# A nanobody against a RES domain protein, side chain by side chain

The target is a RES domain-containing protein from Hyphomicrobiales: MTGPALTYPFVRRVPHRLLGDMLRMTLSEALHYDLTLEEGRTLSRAFTAVAHDYRRTDVLYLSPVGMDGDFSAAVHAEGVDVDTSGTPHHLSWDDVRELAERLAVE

The starting binder is a 126-residue nanobody: EVQLVESGGGVVQPGGSLRLSCAASGFTIRSKLMYWYRQAAGIERELIASINSDGKINYVKSVKGRFTISRDNSENTMYLQMNSLRAEDTGLYYCAKLFMFIRTRDDGLSPVYNYWGQGTLVTVSS

Here is the predicted structure of the unmutated complex.
């Protein structure tokens, strides 16, 4: 029996000893970002705004407190390209809207 | 828990000096985008100084040459040295950590700060 299929992107809760419950935003098997709940709510609003007005927006940048890495994404007509150490990871506008929904906790 | 705690405020005469501290806990201040703001009564918070991830420093015109921002990574603390203080420098001084910004194609920035200190009061009066 094969294991469960994972559909990216997704968000799940993960515990953090010092920061409490976190949101793990997982973009691919090897790429995730850990956000506090408030950071998640803030990013949800930003994703919604950027998807609505992508022609005006050039870059979305994040500096989450719970991790060392920064998130930086270039905005295009077809979605956003998340900067990585390798090939940028593309998120379609459907992916971005799904993430915005999942990051809007409560 | 993430905390930013300002200290070092007080009462000083015009022309005097104060050094403010912003002690961070729950994260490392190294290479983070950090900011000093101030708020006078009846006015919105005003950005006065910043230090970005690579150590580049910016000041608003009203404090440039009088204030110096710095960062001590070993103490996990940011500082604001304030010299030649004036009555209009009176206000509540806050440090902040940037969480996010959106850059527009015409080089506008929309910063979002999820983390603020409680503030430390500076009063410049004779």
């Amino acid at each position: 029996m094969t294991g469960p299929a994972l559909t990216y992107p997704f968000v799940r809760r993960v515990p953090h000893r010092l920061l409490g419950d976190m949101l793990r935003m997982t973009l691919s098997e090897a790429l995730h970002y850990d956000l506090t709940l408030e950071e998640g709510r803030t990013l949800s609003r930003a994703f919604t705004a950027v998807a609505h007005d992508y022609r005006r927006t050039d870059v979305l940048y994040l500096s989450p407190v719970g991790m060392d890495g920064d998130f930086s994404a270039a905005v295009h007509a077809e979605g956003v390209d998340v900067d990585t150490s390798g090939t940028p990871h593309h998120l379609s506008w459907d992916d971005v809207r799904e993430l915005a929904e999942r990051l809007a906790v409560e | 828990e993430v905390q930013l705690v300002e200290s070092g405020g007080g009462v000083v005469q015009p022309g005097g000096s104060l050094r403010l501290s912003c002690a961070a806990s729950g994260f490392t201040i190294r290479s983070k985008l950090m900011y000093w703001y101030r708020q006078a009564a009846g006015i919105e918070r005003e950005l006065i100084a910043s230090i970005n991830s690579d150590g580049k420093i910016n000041y608003v015109k009203s404090v440039k040459g009088r204030f110096t921002i710095s960062r001590d990574n070993s103490e996990n603390t940011m500082y604001l040295q304030m010299n030649s203080l004036r009555a209009e420098d009176t206000g509540l001084y806050y440090c902040a950590k940037l969480f996010m910004f959106i850059r527009t194609r015409d080089d506008g920035l929309s910063p979002v700060y999820n983390y603020w200190g409680q503030g430390t009061l500076v009063t410049v009066s004779s």

Numbering runs sequentially along each chain, not by an antibody scheme. The structures are models, so read every effect on binding as a prediction rather than a measurement.

The site centers on a target strand, D58 to S63, which pairs with the binder's CDR3 through backbone hydrogen bonds. Beside it lies a target helix carrying E39, T42, L43 and A46, and target loops around R56 and V65 flank the two ends. Each variant is built on the best design so far, the incumbent, and compared with it.

## CDR3 along the target strand

R to W at position 105 is predicted to be about neutral for binding, so arginine stays. Tryptophan gives up arginine's hydrogen bonds to the backbone of target R55, T57 and V75 but keeps the main-chain bond to target R56. A new salt bridge from binder D106 to that same R56 may offset the loss.

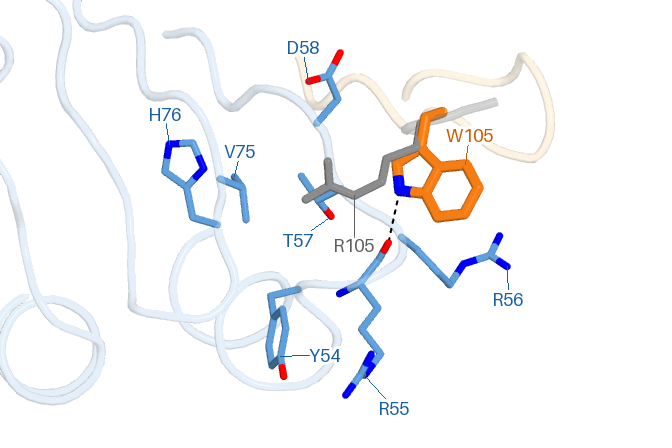
R to W at position 105, with the old side chain gray, the new one orange, and target residues including R55, R56 and V75 blue. In every panel, a dashed line is a polar contact in that particular model; the text counts only contacts that most of the models share.

Introduce F to L at position 101 with R to K at position 103 and you get a predicted improvement in binding, making this the incumbent. Both positions keep their backbone pairing. Leucine still rests against target Y61, while lysine keeps the salt bridge to target D58 and shifts its packing from target V59 to Y61. The smaller side chains may seat the loop better, but neither can be credited alone.

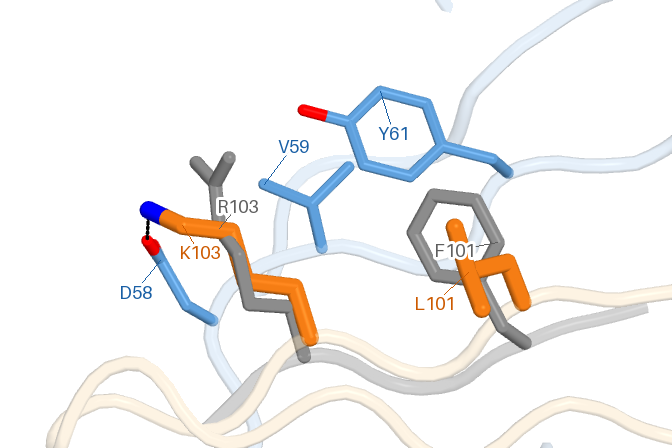
F to L at position 101 and R to K at position 103, beside target D58, V59 and Y61.

With R to E at position 105, modeled engagement likely remains steady, and the incumbent stands. Glutamate loses the side-chain hydrogen bonds and the incumbent arginine's salt bridge to target D58. The main-chain bond to target R56 survives, as with tryptophan, suggesting that the backbone matters more here than charge.

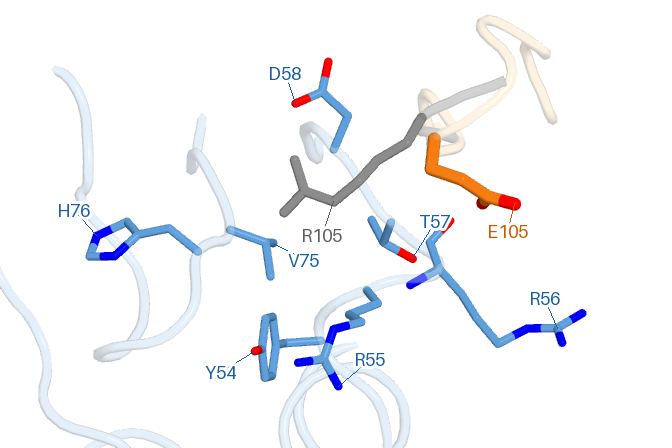
R to E at position 105, near target R56, T57 and D58.

## The helix face and the base of CDR3

M to L at position 100 yields a binder expected to grip about as firmly as the incumbent, so methionine stays. Leucine still touches target L60 and L62, and trades target A46 for T42. Either hydrophobic side chain seems to suit this patch between strand and helix.

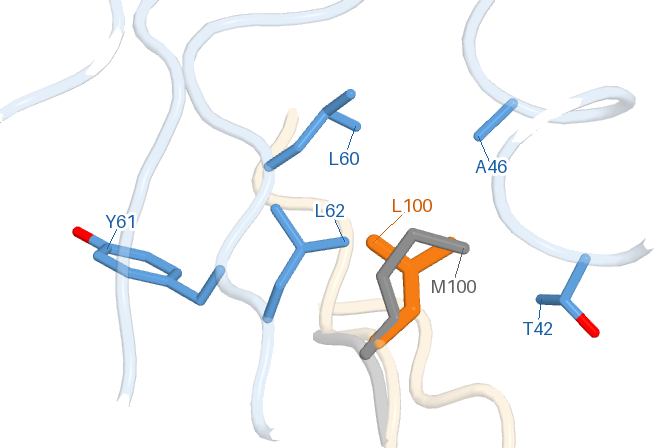
M to L at position 100, among target T42, A46, L60 and L62.

Honestly, F to N at position 99 plus K to F at position 103 looks like a large step backward in predicted binding. Asparagine hydrogen-bonds to target E39 and S63 but abandons the ring's broad packing, including target L35, T42, L43 and L62. Phenylalanine at 103 cannot form the salt bridge to target D58. Either loss could be responsible.

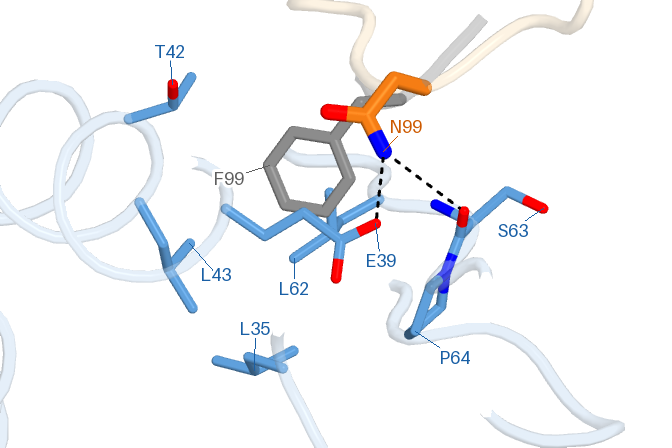
F to N at position 99, with target E39, T42, L62 and S63.

Computed affinity after K to Y at position 97 and Y to H at position 115 stands below the incumbent's. Tyrosine at 97 still bonds to target S63 and touches target V65. The shorter histidine holds target E39 but no longer reaches target T36 or V65. That lost reach may hurt, though so might the added bulk at 97.

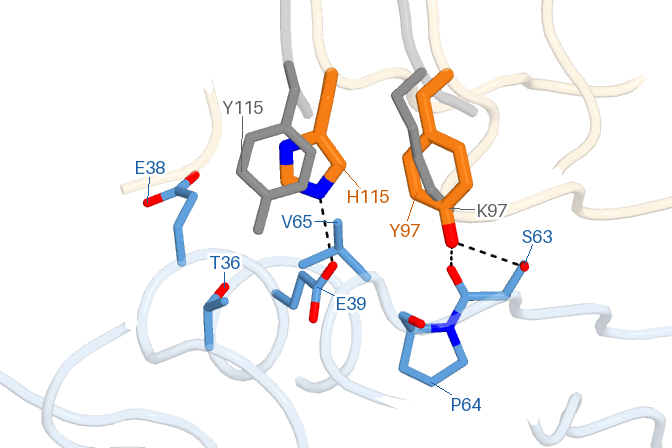
K to Y at position 97 and Y to H at position 115, near target T36, E39, S63 and V65.

## Charged residues at both ends of the site

I to N at position 102 with K to F at position 103 is predicted to be strongly unfavorable. The variant cannot be placed reliably on the target, so there are no new contacts to interpret. It does remove both a hydrophobic partner for target L60 and a positive charge facing target D58.

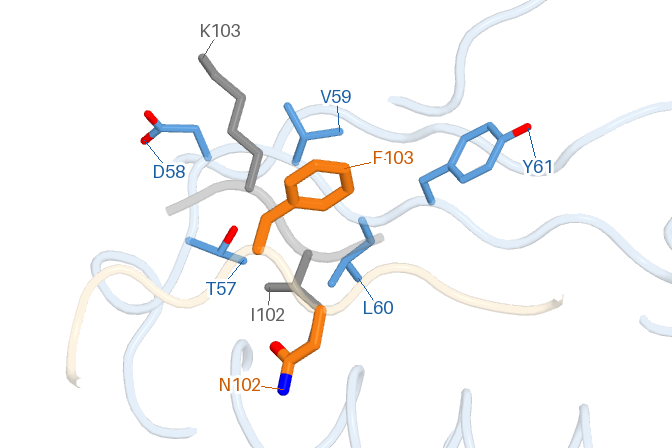
I to N at position 102 and K to F at position 103, with target D58, L60 and Y61.

Introduce K to R at position 103 and T to D at position 104 and you get no real shift in predicted binding, so neither is kept. Arginine preserves the bridge to target D58 and adds a hydrogen bond to target Y61. Aspartate pairs with target R56, which threonine only grazes. Extra polar contacts need not bring a gain.

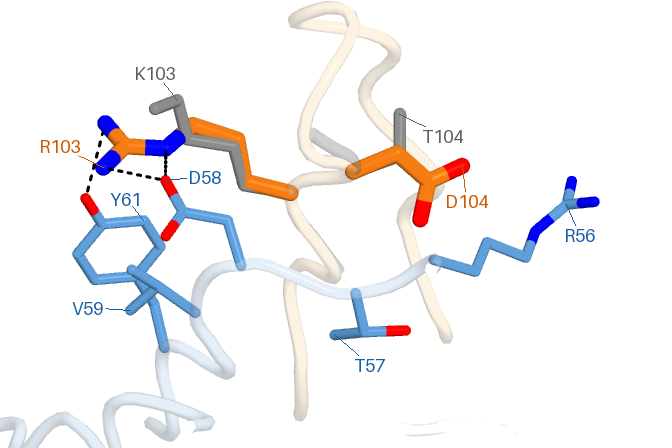
K to R at position 103 and T to D at position 104, beside target R56, D58 and Y61.

With K to N at position 97 and N to R at position 114, modeled engagement likely fades. The short asparagine loses lysine's hold on target S63 and V65. Arginine reaches both and forms a salt bridge with target E39, but gives up the old hydrogen bonds to target E38 and T42. The binder's N-terminus also lets go of target L18 and V65, so several losses could contribute.

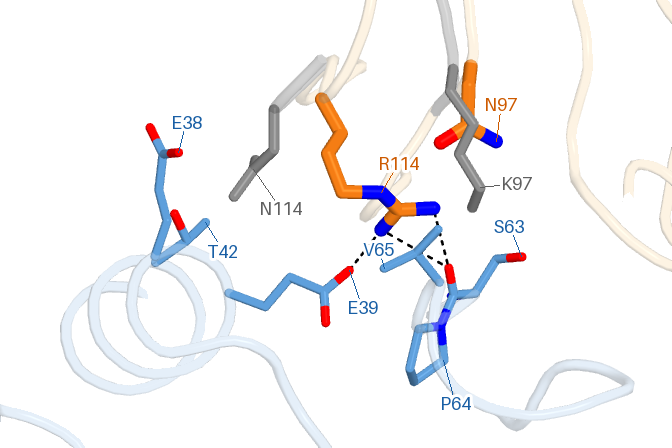
K to N at position 97 and N to R at position 114, near target E38, E39, S63 and V65.

T to D at position 104 alone yields a binder predicted to hold about as firmly as the incumbent, which remains. A glancing contact again becomes a salt bridge to target R56. Perhaps the cost of stripping water from the charges cancels their attraction.

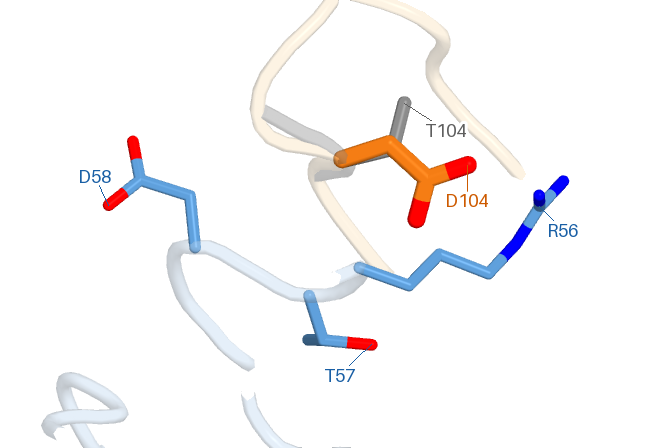
T to D at position 104, alongside target R56, T57 and D58.

## CDR1 and the target loops

The mutant with F to I at position 27 and R to K at position 105 looks like a step backward in the predictions. Isoleucine touches target V65 just as phenylalanine does, while lysine loses arginine's side-chain hydrogen bonds and its bridge to target D58. Because 105 tolerates more drastic changes, suspicion falls on 27, although the contacts there show no reason.

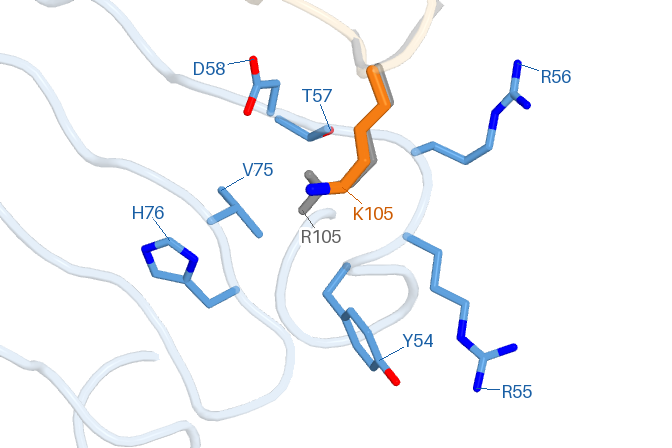
R to K at position 105, with target R55, R56, T57 and D58.

Expected affinity after G to L at position 26 stands roughly level with the incumbent's, so glycine stays. Glycine only brushes target L19, whereas leucine lies against target L18. This contact may be too peripheral to matter.

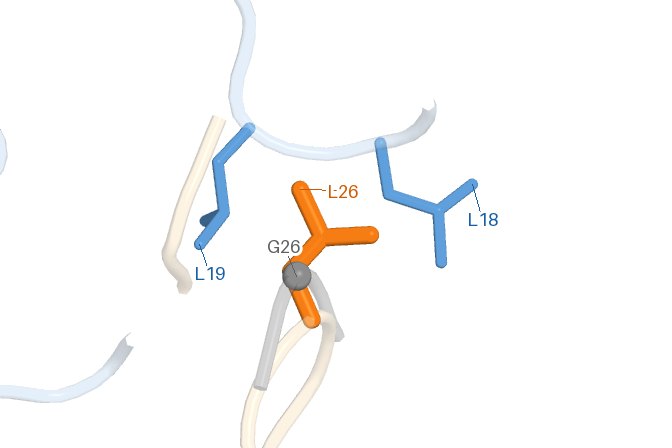
G to L at position 26, next to target L18 and L19.

F to K at position 27 with K to N at position 32 is computed to be unfavorable for binding. Position 27 leaves target V65 for L18, and the shorter side chain at 32 drops its hydrogen bond to the backbone of target M67. Both loosen contact with the same loop, and binder E1 also loses its bond to target L18.

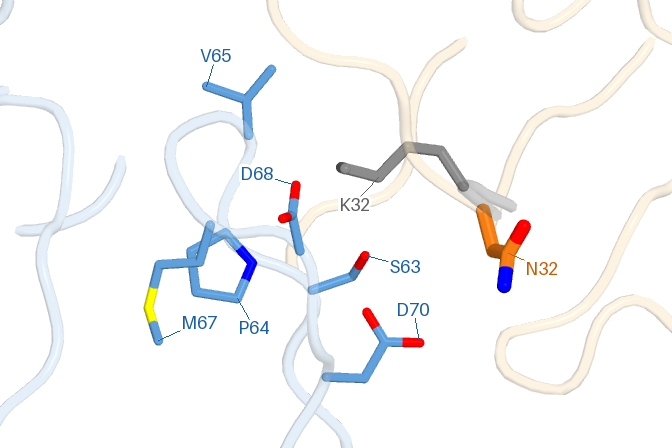
K to N at position 32, near target S63, M67 and D70.

Introduce F to V at position 27 and K to Y at position 97 and you get a decline in predicted binding. Both still touch target V65, but tyrosine lacks lysine's bond to the side chain of target S63. New links from binder R30 and S31 to target D68 do not rescue the variant. Each position has figured in other losing pairs, so the blame remains unresolved.

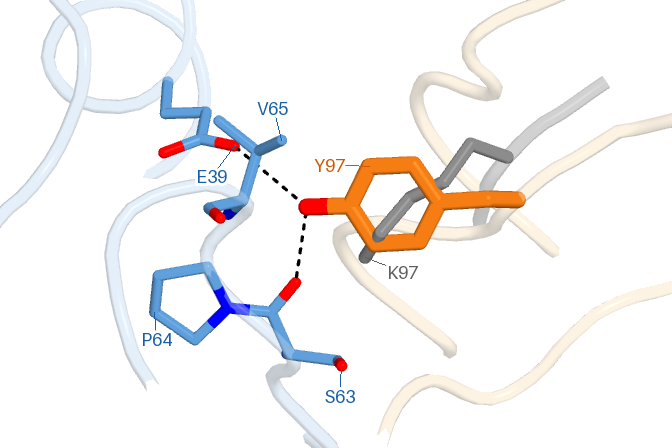
K to Y at position 97, beside target S63, P64 and V65.

## Central CDR3 and its CDR1 flank

With L to I at position 101 and I to Y at position 102, modeled engagement likely weakens. The beta-branched isoleucine keeps the backbone bond to target Y61 but loses leucine's packing there. Tyrosine retains target L60 and adds target A46 and T57, yet binder K103 loses its bridge to target D58. The new shapes may disturb how the strand sits.

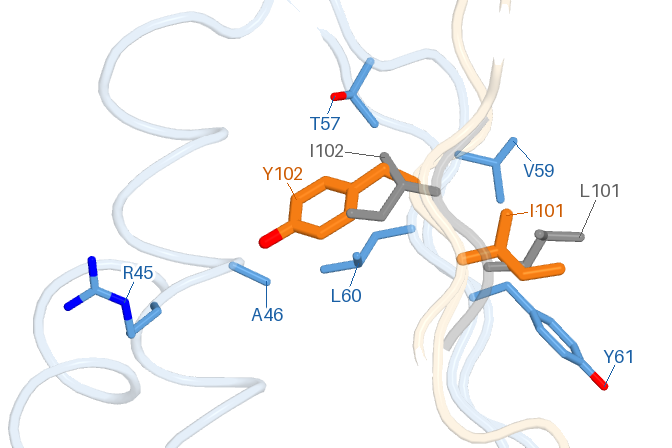
L to I at position 101 and I to Y at position 102, with target A46, T57, L60 and Y61.

F to L at position 99 yields a binder predicted to grip more firmly, and it becomes the incumbent. Leucine keeps the backbone bond to target S63 and nestles against target E38, E39 and T42, giving up target L35, L43, L62 and P64. Meanwhile binder L98 gains target Y61, binder M100 gains target T42, and binder K32 bonds to the backbone of target P64. Plausibly, a smaller hydrophobic residue lets its neighbors settle in.

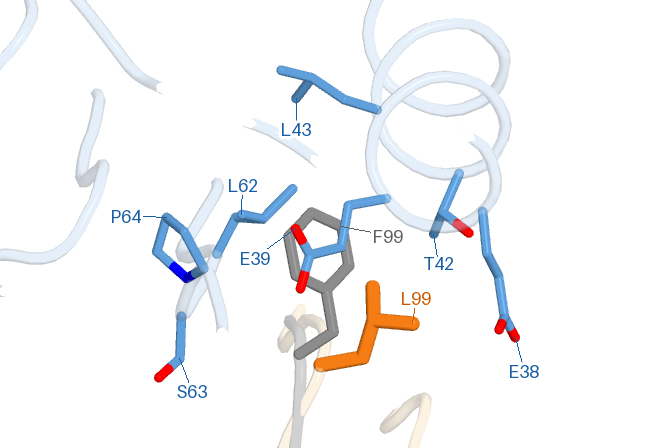
F to L at position 99, among target E38, E39, T42 and S63.

Honestly, F to Y at position 27 with L to K at position 99 looks like a setback for predicted binding. Tyrosine preserves the contact with target V65. Lysine gains a salt bridge to target E38 but loses the packing against target T42. That fits a preference for hydrophobic residues at 99, though the tyrosine could also contribute.

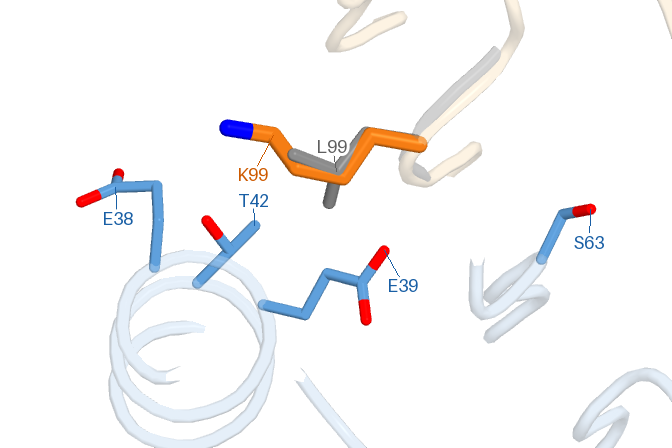
L to K at position 99, near target E38, E39 and T42.

Computed affinity after K to R at position 32 stands about level with the incumbent's, so lysine stays. Arginine keeps the hydrogen bonds to the backbone of target P64 and M67 and adds target V65. Either long, positive side chain appears adequate.

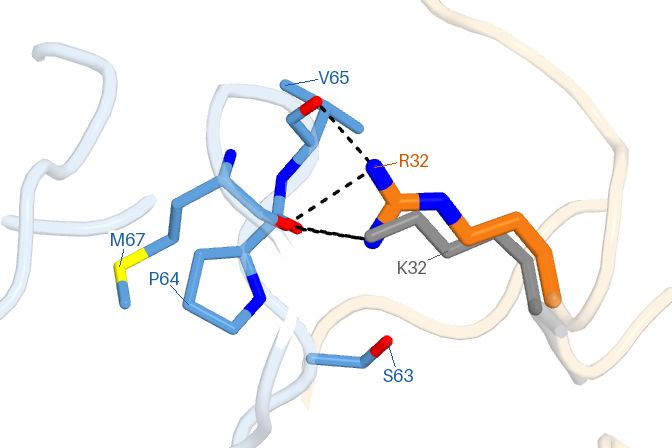
K to R at position 32, alongside target P64, V65 and M67.

## The interface as a whole

The best design carries F to L at positions 99 and 101 and R to K at position 103. Its interface is modeled with confidence, and it is predicted to bind far better than the start.

Its sequence is: EVQLVESGGGVVQPGGSLRLSCAASGFTIRSKLMYWYRQAAGIERELIASINSDGKINYVKSVKGRFTISRDNSENTMYLQMNSLRAEDTGLYYCAKLLMLIKTRDDGLSPVYNYWGQGTLVTVSS

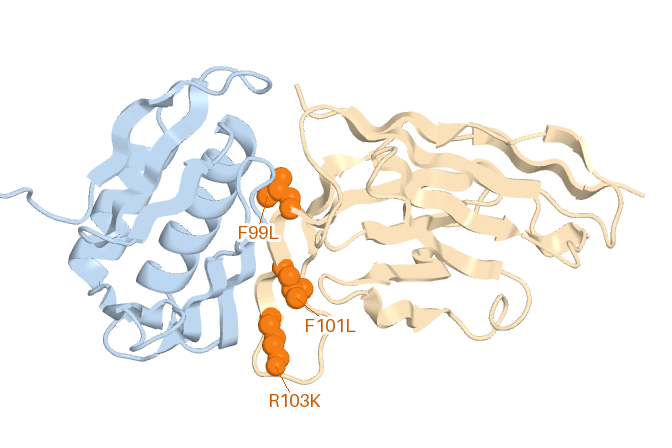
The final complex, with the target pale blue, the binder pale orange, and side chains that differ from the start as orange spheres.

The predictions favor a CDR3 that pairs its backbone with the target through binder positions 99, 101, 103 and 105. Along it, they favor medium-sized hydrophobic side chains: leucine at 99 against the helix, methionine or leucine at 100, leucine at 101 on target Y61, and isoleucine at 102 on target L60. Position 103 does best with lysine or arginine facing target D58.

Around target S63 to M67, the predictions support keeping binder F27, K97 and Y115, plus a long positive residue at 32, though that evidence comes mostly from paired mutations. With the same caveat, they argue against polar residues at 99, asparagine or tyrosine at 102, and phenylalanine at 103. Binder positions 26, 104 and 105 look more forgiving, but the added contacts tried at 26 and 104 bring no predicted gain.